The target was a STAS/SEC14 domain-containing protein from Shewanella, possibly a single domain of it.

Target sequence: MLMLLNEFSDNIVAVRLTNTVDSEDITSLLAEVQQRLQRYASVRIWYEFDKDFTSMTLGSLWEEATLSLFHLTDISRVVIISASEHSTGVANALAIMMPCQVEVFNAEQKTQARQWLVSDDKD

Its binding site consisted mainly of a helix, the following loop and a neighbouring helical stretch. The binder was a nanobody.

Starting sequence: QVQLQESGGGLVEAGGSLRLSCLGSGLTVGRSLMGWFRQAPGKEREFVASITPGDGSTNYADSVKGRFTISRDNAKNTVYLQMSSLKPEDTAVYYCAGRRGSRRPVWGQGTQVTVSS

This is the structural model for those sequences.
């Protein structure tokens, strides 16, 4: 399951990931990013793994994020919040696979994660 | 220049062992999130193993857990993948990759591993 979060400015897409994240969830996320890119030159993403998280289709999400659906778009920054040993493995795989700036934080570091994600620092 | 250079690939019999090495240049492996990935012909690149900066916590794909071990030698700036109990389905090009902090990832060129029955 993928749940949109309303915690950030409109150029940031924030989601909480629970249980199984499937291709419908990934398609919904990509649609949301595309909608924001109609209004913004670049988008940043907050991925929050819940303790209930079990699985995600990594190949599909990664390839679609880097391929032609977003080839005119710019995902400039990604934050990943891990909640467990299981989600840490998935978060590390995502972090290495993504072609943009990525930081991985644990649930105790959310304040630092928010500050990094919203900062105006150079790429 | 930032580079990762894999070595140690080759042909090995099923049930055998092989150790891959990944030498970092311009990137400090002990301060980077490092990982191994593999890609078989006609398949997507898949995660194999990762090791975190600092404390060296490791994670493995279920398909290799208990058979493969990721490790590093900070003095040699090298990451290793020890592979044992190899199966034909482990045949792939193996890639080393790393990321320091929020920077963009660096990928190696890959090394071929072929497991014969």
């Amino acid at each position: 399951m993928l749940m949109l979060l309303n915690e950030f400015s409109d150029n940031i897409v924030a989601v909480r990931l629970t249980n199984t994240v499937d291709s419908e969830d990934i398609t919904s996320l990509l649609a949301e990013v595309q909608q924001r890119l109609q209004r913004y030159a670049s988008v940043r993403i907050w991925y929050e793994f819940d303790k209930d998280f079990t699985s995600m289709t990594l190949g599909s999400l990664w390839e679609e994020a880097t391929l032609s659906l977003f080839h005119l778009t710019d995902i400039s920054r990604v934050v990943i919040i891990s909640a467990s040993e299981h989600s840490t493995g998935v978060a590390n795989a995502l972090a290495i696979m993504m072609p943009c700036q990525v930081e991985v934080f644990n649930a105790e570091q959310k304040t630092q994660a928010r500050q990094w994600l919203v900062s105006d620092d150079k790429d | 220049q930032v580079q990762l250079q894999e070595s140690g690939g080759g042909l090995v019999e099923a049930g055998g062992s092989l150790r891959l090495s990944c030498l970092g240049s311009g990137l400090t492996v002990g301060r980077s999130l490092m990982g191994w990935f593999r890609q078989a012909p006609g398949k997507e690149r898949e995660f194999v193993a990762s090791i975190t900066p600092g404390d060296g916590s490791t994670n493995y794909a279920d398909s290799v857990k208990g058979r493969f071990t990721i490790s590093r030698d900070n003095a040699k700036n090298t990451v290793y993948l020890q592979m044992s109990s190899l199966k034909p389905e482990d045949t792939a090009v193996y890639y080393c990759a790393g990321r320091r902090g929020s920077r963009r990832p660096v990928w190696g060129q890959g090394t071929q591993v072929t497991v014969s029955s």

All structures and outcomes here were computed, and none was tested experimentally. Numbering is sequential along each chain, not by an antibody scheme. Each mutant was built from, and compared with, the best design so far, and its mutations were dropped unless described as kept.

## Mutant 1: G101L, S102G

In CDR3, Gly101 grazed target Val102 and Glu103, while Ser102 packed against that glutamate and hydrogen-bonded to it through its own backbone. With G101L and S102G, the predicted outcome was a decline in binding. No reliable pose emerged, perhaps because moving the glycine changed how the loop could bend.

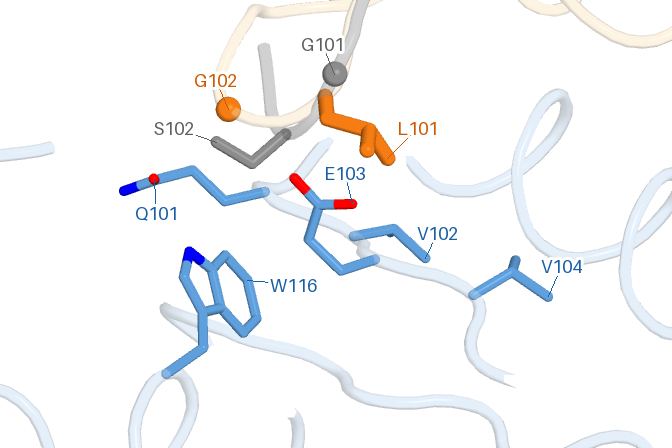
G101L and S102G overlaid on the earlier pose near target Val102 and Glu103, with old side chains gray, new ones orange and target residues blue. Each close-up shows one of several predicted models, with close polar atoms joined by dashes; the discussion ignores those that don't recur across predictions.

## Mutant 2: N59P, R99K

Asn59 in CDR2 rested on target Gly89. Arg99 in CDR3 hydrogen-bonded to the backbone of target Ala95, Met98 and Cys100. Introduced together, N59P and R99K produced a predicted gain in binding, and both were kept. Pro59 additionally reached target Thr88, while Lys99 preserved the hydrogen bonds and packed on target Ile96. Backbone carbonyls exposed at a helix end suit a positive group, although either mutation could have supplied the gain.

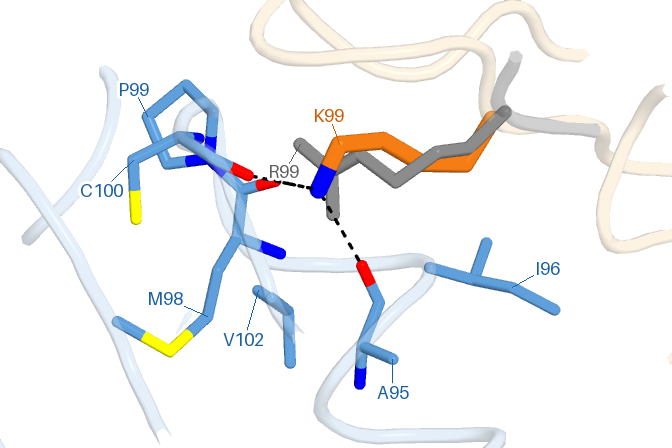
R99K near target Ala95, Met98 and Cys100, with the old binder overlaid on the new pose.

## Mutant 3: T58R, K99E

Thr58 in CDR2 brushed target Glu85, and Lys99 bound the backbone at the helix end. In this binder, T58R and K99E sharply reduced predicted binding. No dependable pose remained, probably because glutamate cannot donate hydrogen bonds to carbonyls and is repelled by them.

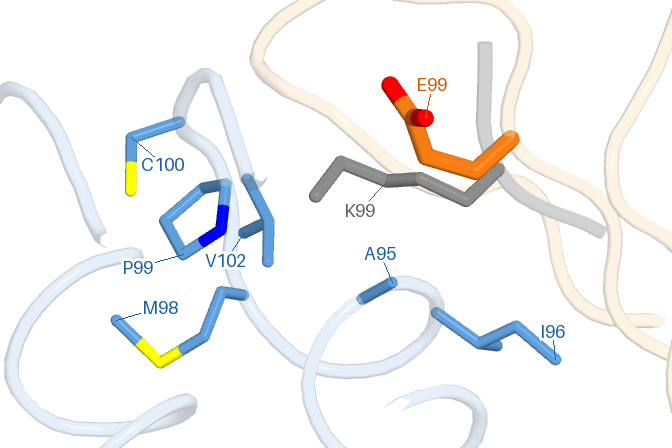
K99E beside target Ala95, Met98 and Cys100.

## Mutant 4: S50N, R103K

Ser50 in CDR2 hydrogen-bonded to target Asn92, while Arg103 in CDR3 had no lasting contact. The computed consequence of S50N and R103K was strengthened binding, and both were kept. Asn50 retained that bond, packed on target Asn92 and also bonded to the backbone of target Gly89. Lys103 remained unengaged, so the longer reach of the amide was the likelier explanation.

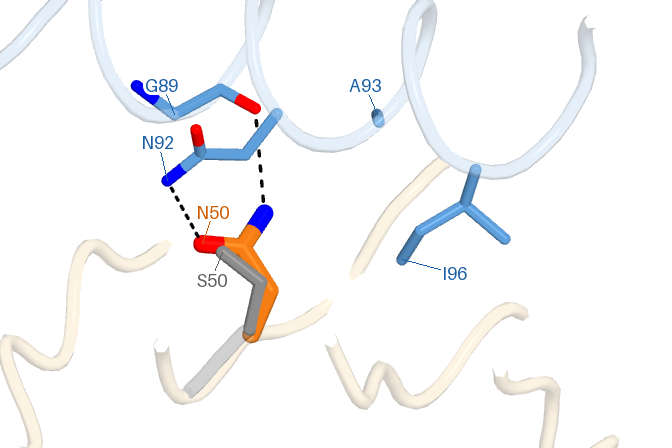
S50N beside target Gly89 and Asn92.

## Mutant 5: G35D, K99Y

Gly35 in CDR1 lay just within reach of target Ile96, which Lys99 also touched. The model suggested that G35D and K99Y left affinity far lower than before. It found no convincing pose. Aspartate may have buried a charge beside a hydrophobic residue, and tyrosine lacked lysine's positive tip.

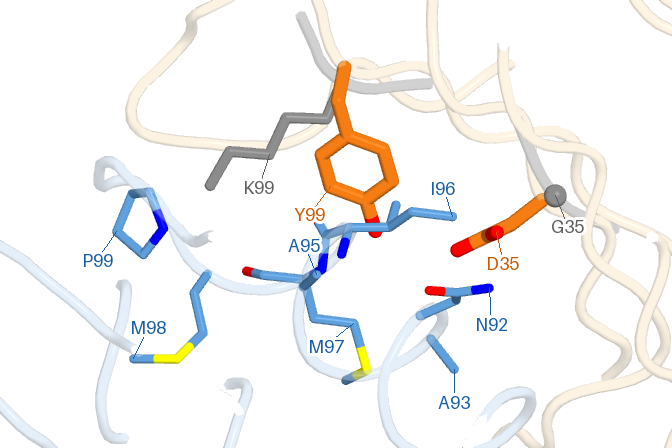
G35D and K99Y overlaid on the earlier pose near target Ile96 and Met98.

## Mutant 6: R100D, R104L

In CDR3, Arg100 made no persistent contact and Arg104 packed on target Leu72. After R100D and R104L, the complex was predicted to form more readily, and both were kept. Asp100 stayed free, and Leu104 only skimmed target Leu72 and Pro99. However, Lys103 now packed on target Cys100 and Gln101, forming a backbone-to-backbone hydrogen bond with the cysteine. Reducing the loop's positive charge may have let it settle.

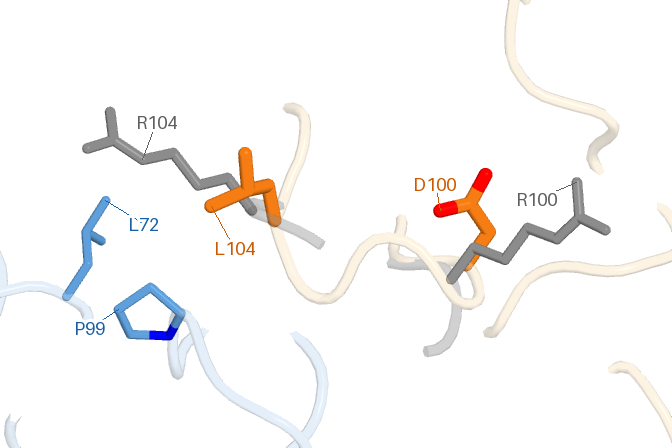
R100D and R104L, with target Leu72 and Pro99.

## Mutant 7: L33T, G98E

Leu33 in CDR1 packed on target Asn92 and Ile96, and Gly98 in CDR3 grazed the latter. With L33T and G98E, the predicted outcome was a steep decline. Thr33 reached only target Ile96, and Glu98 found no steady partner. Lys99 lost its bond to target Ala95 and Lys103 its bond to target Cys100, suggesting that CDR3 had shifted.

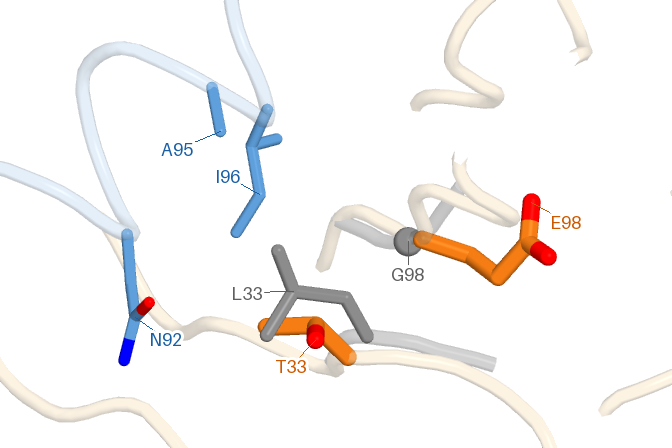
L33T and G98E near target Asn92 and Ile96.

## Mutant 8: G35Y, N50S

Gly35 sat close to target Ile96, while Asn50 bonded to target Gly89 and Asn92. Introducing G35Y and N50S produced a large predicted loss in binding. No reliable pose was found. Earlier designs had docked with Ser50, so crowding by tyrosine was the more plausible cause.

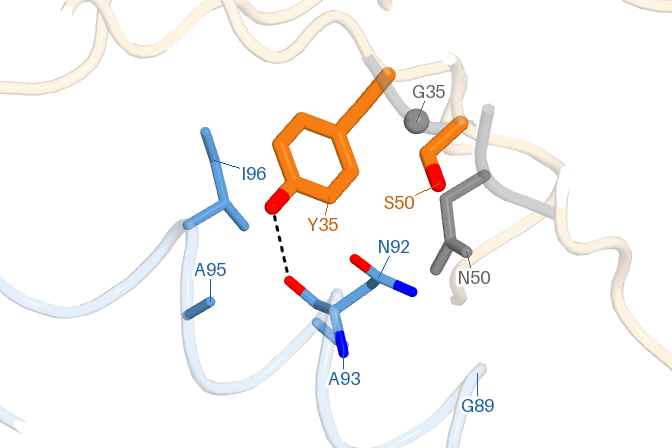
G35Y and N50S near target Gly89, Asn92 and Ile96.

## Mutant 9: N50S, P59N

Asn50 bridged target Gly89 and Asn92, and Pro59 lay against target Thr88 and Gly89. Here, the reversions N50S and P59N reduced predicted binding. Asn59 maintained the packing and gained a bond to the backbone of target Glu85, but Ser50 bonded only to target Asn92. Serine was probably too short to span both partners.

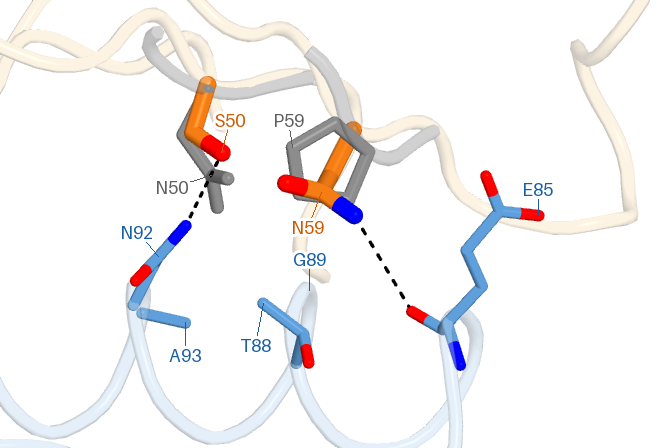
N50S and P59N beside target Glu85, Gly89 and Asn92.

## Mutant 10: L33I, G98S

Leu33 covered target Asn92 and Ile96, with Gly98 at the isoleucine's edge. The modelled consequence of L33I and G98S was weakened binding. Both new residues retained these contacts, yet the bonds from Lys99 to target Ala95 and from Lys103 to target Cys100 disappeared. Replacing Gly98 had coincided with the same losses before, hinting that CDR3 needed its flexibility or small size, although position 33 changed both times.

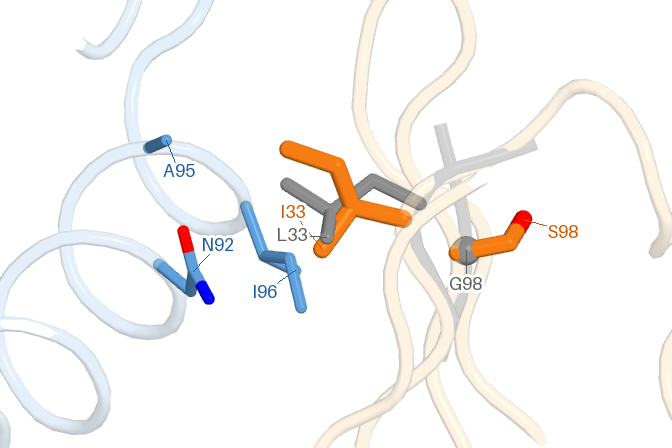
L33I and G98S near target Asn92 and Ile96.

## Mutant 11: P59M, P105I

Pro59 packed on target Thr88 and Gly89, and Pro105 in CDR3 on target Pro99. The model suggested that P59M and P105I left affinity much lower. No trustworthy pose remained to explain this, but losing the prolines may have loosened the loops.

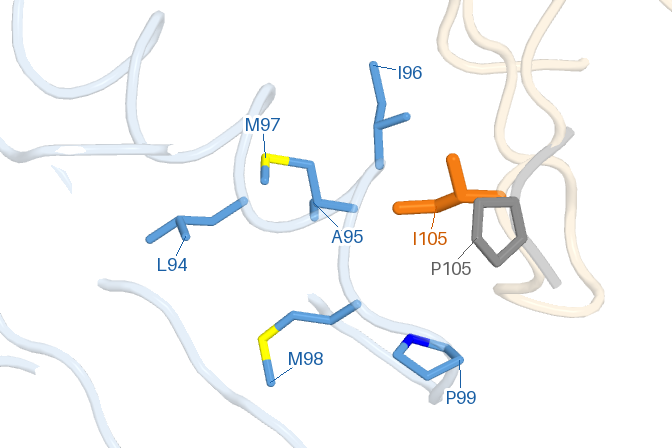
P105I overlaid on the earlier pose near target Met98 and Pro99.

## Mutant 12: A97S, K99T

Ala97 in CDR3 brushed target Ile96, while Lys99 capped the target helix. After A97S and K99T, the complex was expected to form far less readily. Ser97 behaved like alanine, and Thr99 still packed on target Ile96, but the capping hydrogen bonds vanished. Threonine was presumably too short to reach the carbonyls.

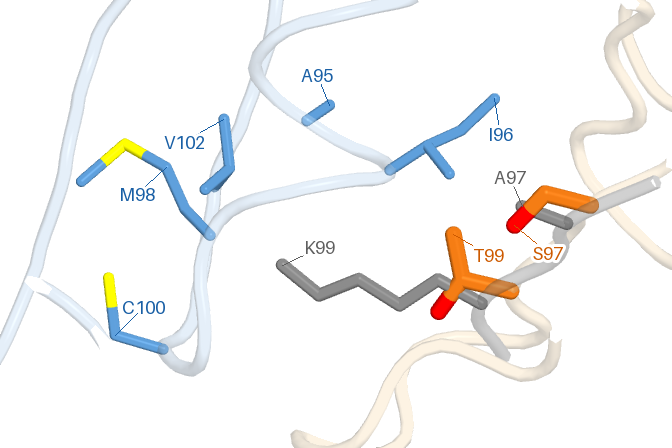
A97S and K99T near target Ala95, Ile96 and Cys100.

## Mutant 13: N50G, L104W

Asn50 held target Gly89 and Asn92, whereas Leu104 only skimmed target Leu72 and Pro99. With N50G and L104W, the computed outcome was a severe decline. No credible pose emerged. Glycine removed the bonding amide, and tryptophan may have been too bulky.

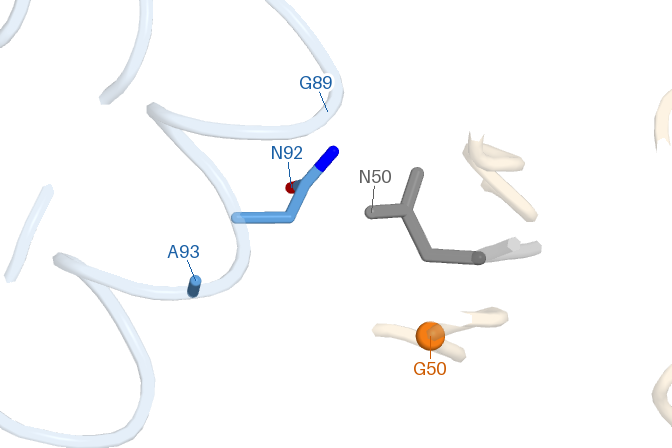
N50G beside target Gly89 and Asn92.

## Mutant 14: L33F, N50Q

Leu33 and Asn50 both packed on target Asn92. Introduced together, L33F and N50Q produced a large predicted loss in binding. The pose became uncertain, possibly because two larger side chains crowded the same part of the helix.

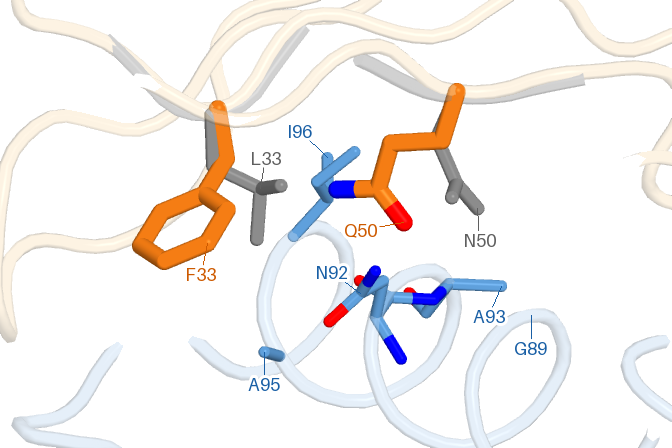
L33F and N50Q overlaid on the earlier pose near target Asn92 and Ile96.

## Mutant 15: K99R, K103R

Lys99 capped the helix, and Lys103 lay along target Cys100 and Gln101. In this binder, K99R and K103R reduced predicted binding. Arg99 preserved the cap, but Arg103 disengaged, and framework residues Phe37 and Trp107 lost target Met97. The broader arginine groups may have unsettled the fit.

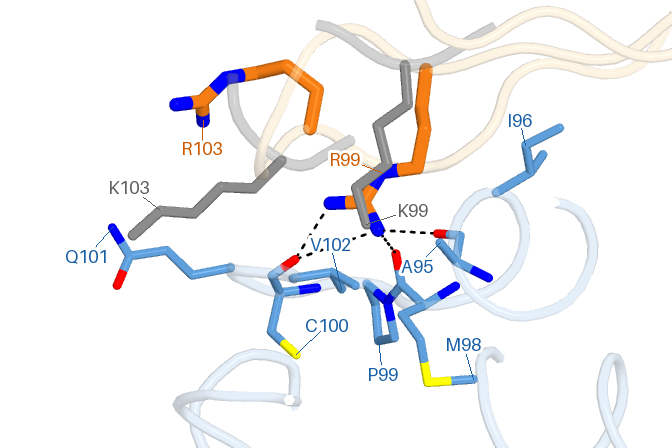
K99R and K103R near target Met98, Cys100 and Gln101.

## Mutant 16: L33Y, K99R

Leu33 and Lys99 both touched target Ile96. The predicted consequence of L33Y and K99R was greatly weakened binding. Arg99 again maintained the cap, but Tyr33 lost target Asn92 and Lys103 lost target Cys100. The drop exceeded that of the previous K99R mutant, suggesting that the aromatic ring fitted poorly.

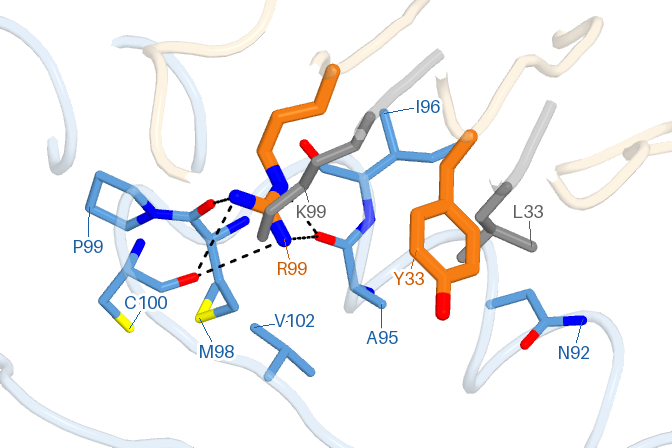
L33Y and K99R near target Asn92, Ala95 and Ile96.

## Mutant 17: T52L, P59S

In CDR2, Thr52 grazed target Asn92, and Pro59 packed on target Thr88 and Gly89. The model suggested that T52L and P59S left affinity about where it was, so neither was kept. Both new residues touched the helix only lightly, implying that this edge tolerated some variation.

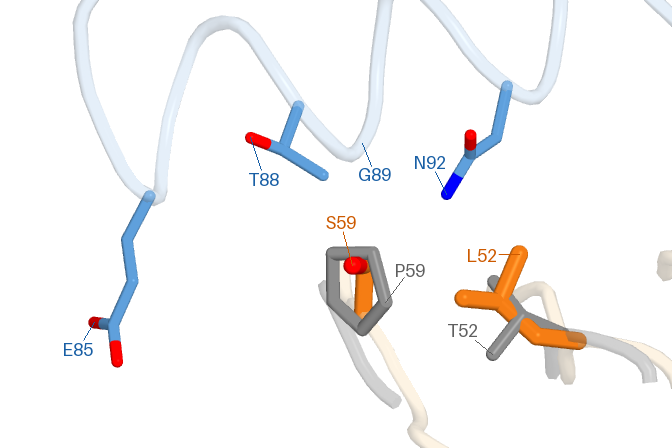
T52L and P59S near target Thr88, Gly89 and Asn92.

## What the target wanted

The best design overall was mutant 6, carrying S50N, N59P, R99K, R100D, R103K and R104L. Its interface was modelled with confidence, and it was predicted to bind far better than the starting nanobody.

Final sequence: QVQLQESGGGLVEAGGSLRLSCLGSGLTVGRSLMGWFRQAPGKEREFVANITPGDGSTPYADSVKGRFTISRDNAKNTVYLQMSSLKPEDTAVYYCAGKDGSKLPVWGQGTQVTVSS

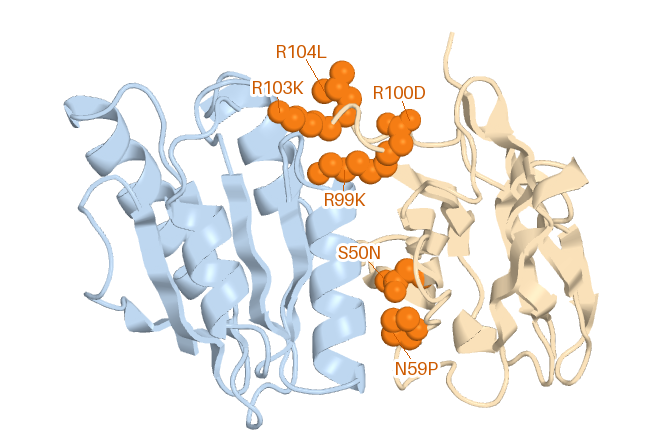
The final complex, with the target pale blue, the binder pale orange and side chains that differ from the start as orange spheres.

The predictions favored a long, positive side chain at binder position 99, preferably lysine, to cap the backbone of target Ala95, Met98 and Cys100. They also favored Asn50 to bridge target Gly89 and Asn92, and a CDR3 that laid Lys103 against target Cys100 and Pro105 against target Pro99. Binder Leu33, Phe37, Phe47 and Trp107 supplied hydrophobic cover for target Ala93, Ile96 and Met97, while binder Arg45 and Lys65 formed salt bridges with target Glu63 and Glu85, respectively.

Because mutations came in pairs, individual effects remained inferences. On that basis, the predictions argued against replacing binder Gly35 or Gly98, placing aromatic rings at position 33, changing the length of Asn50, or putting an acidic, short or aromatic side chain at position 99.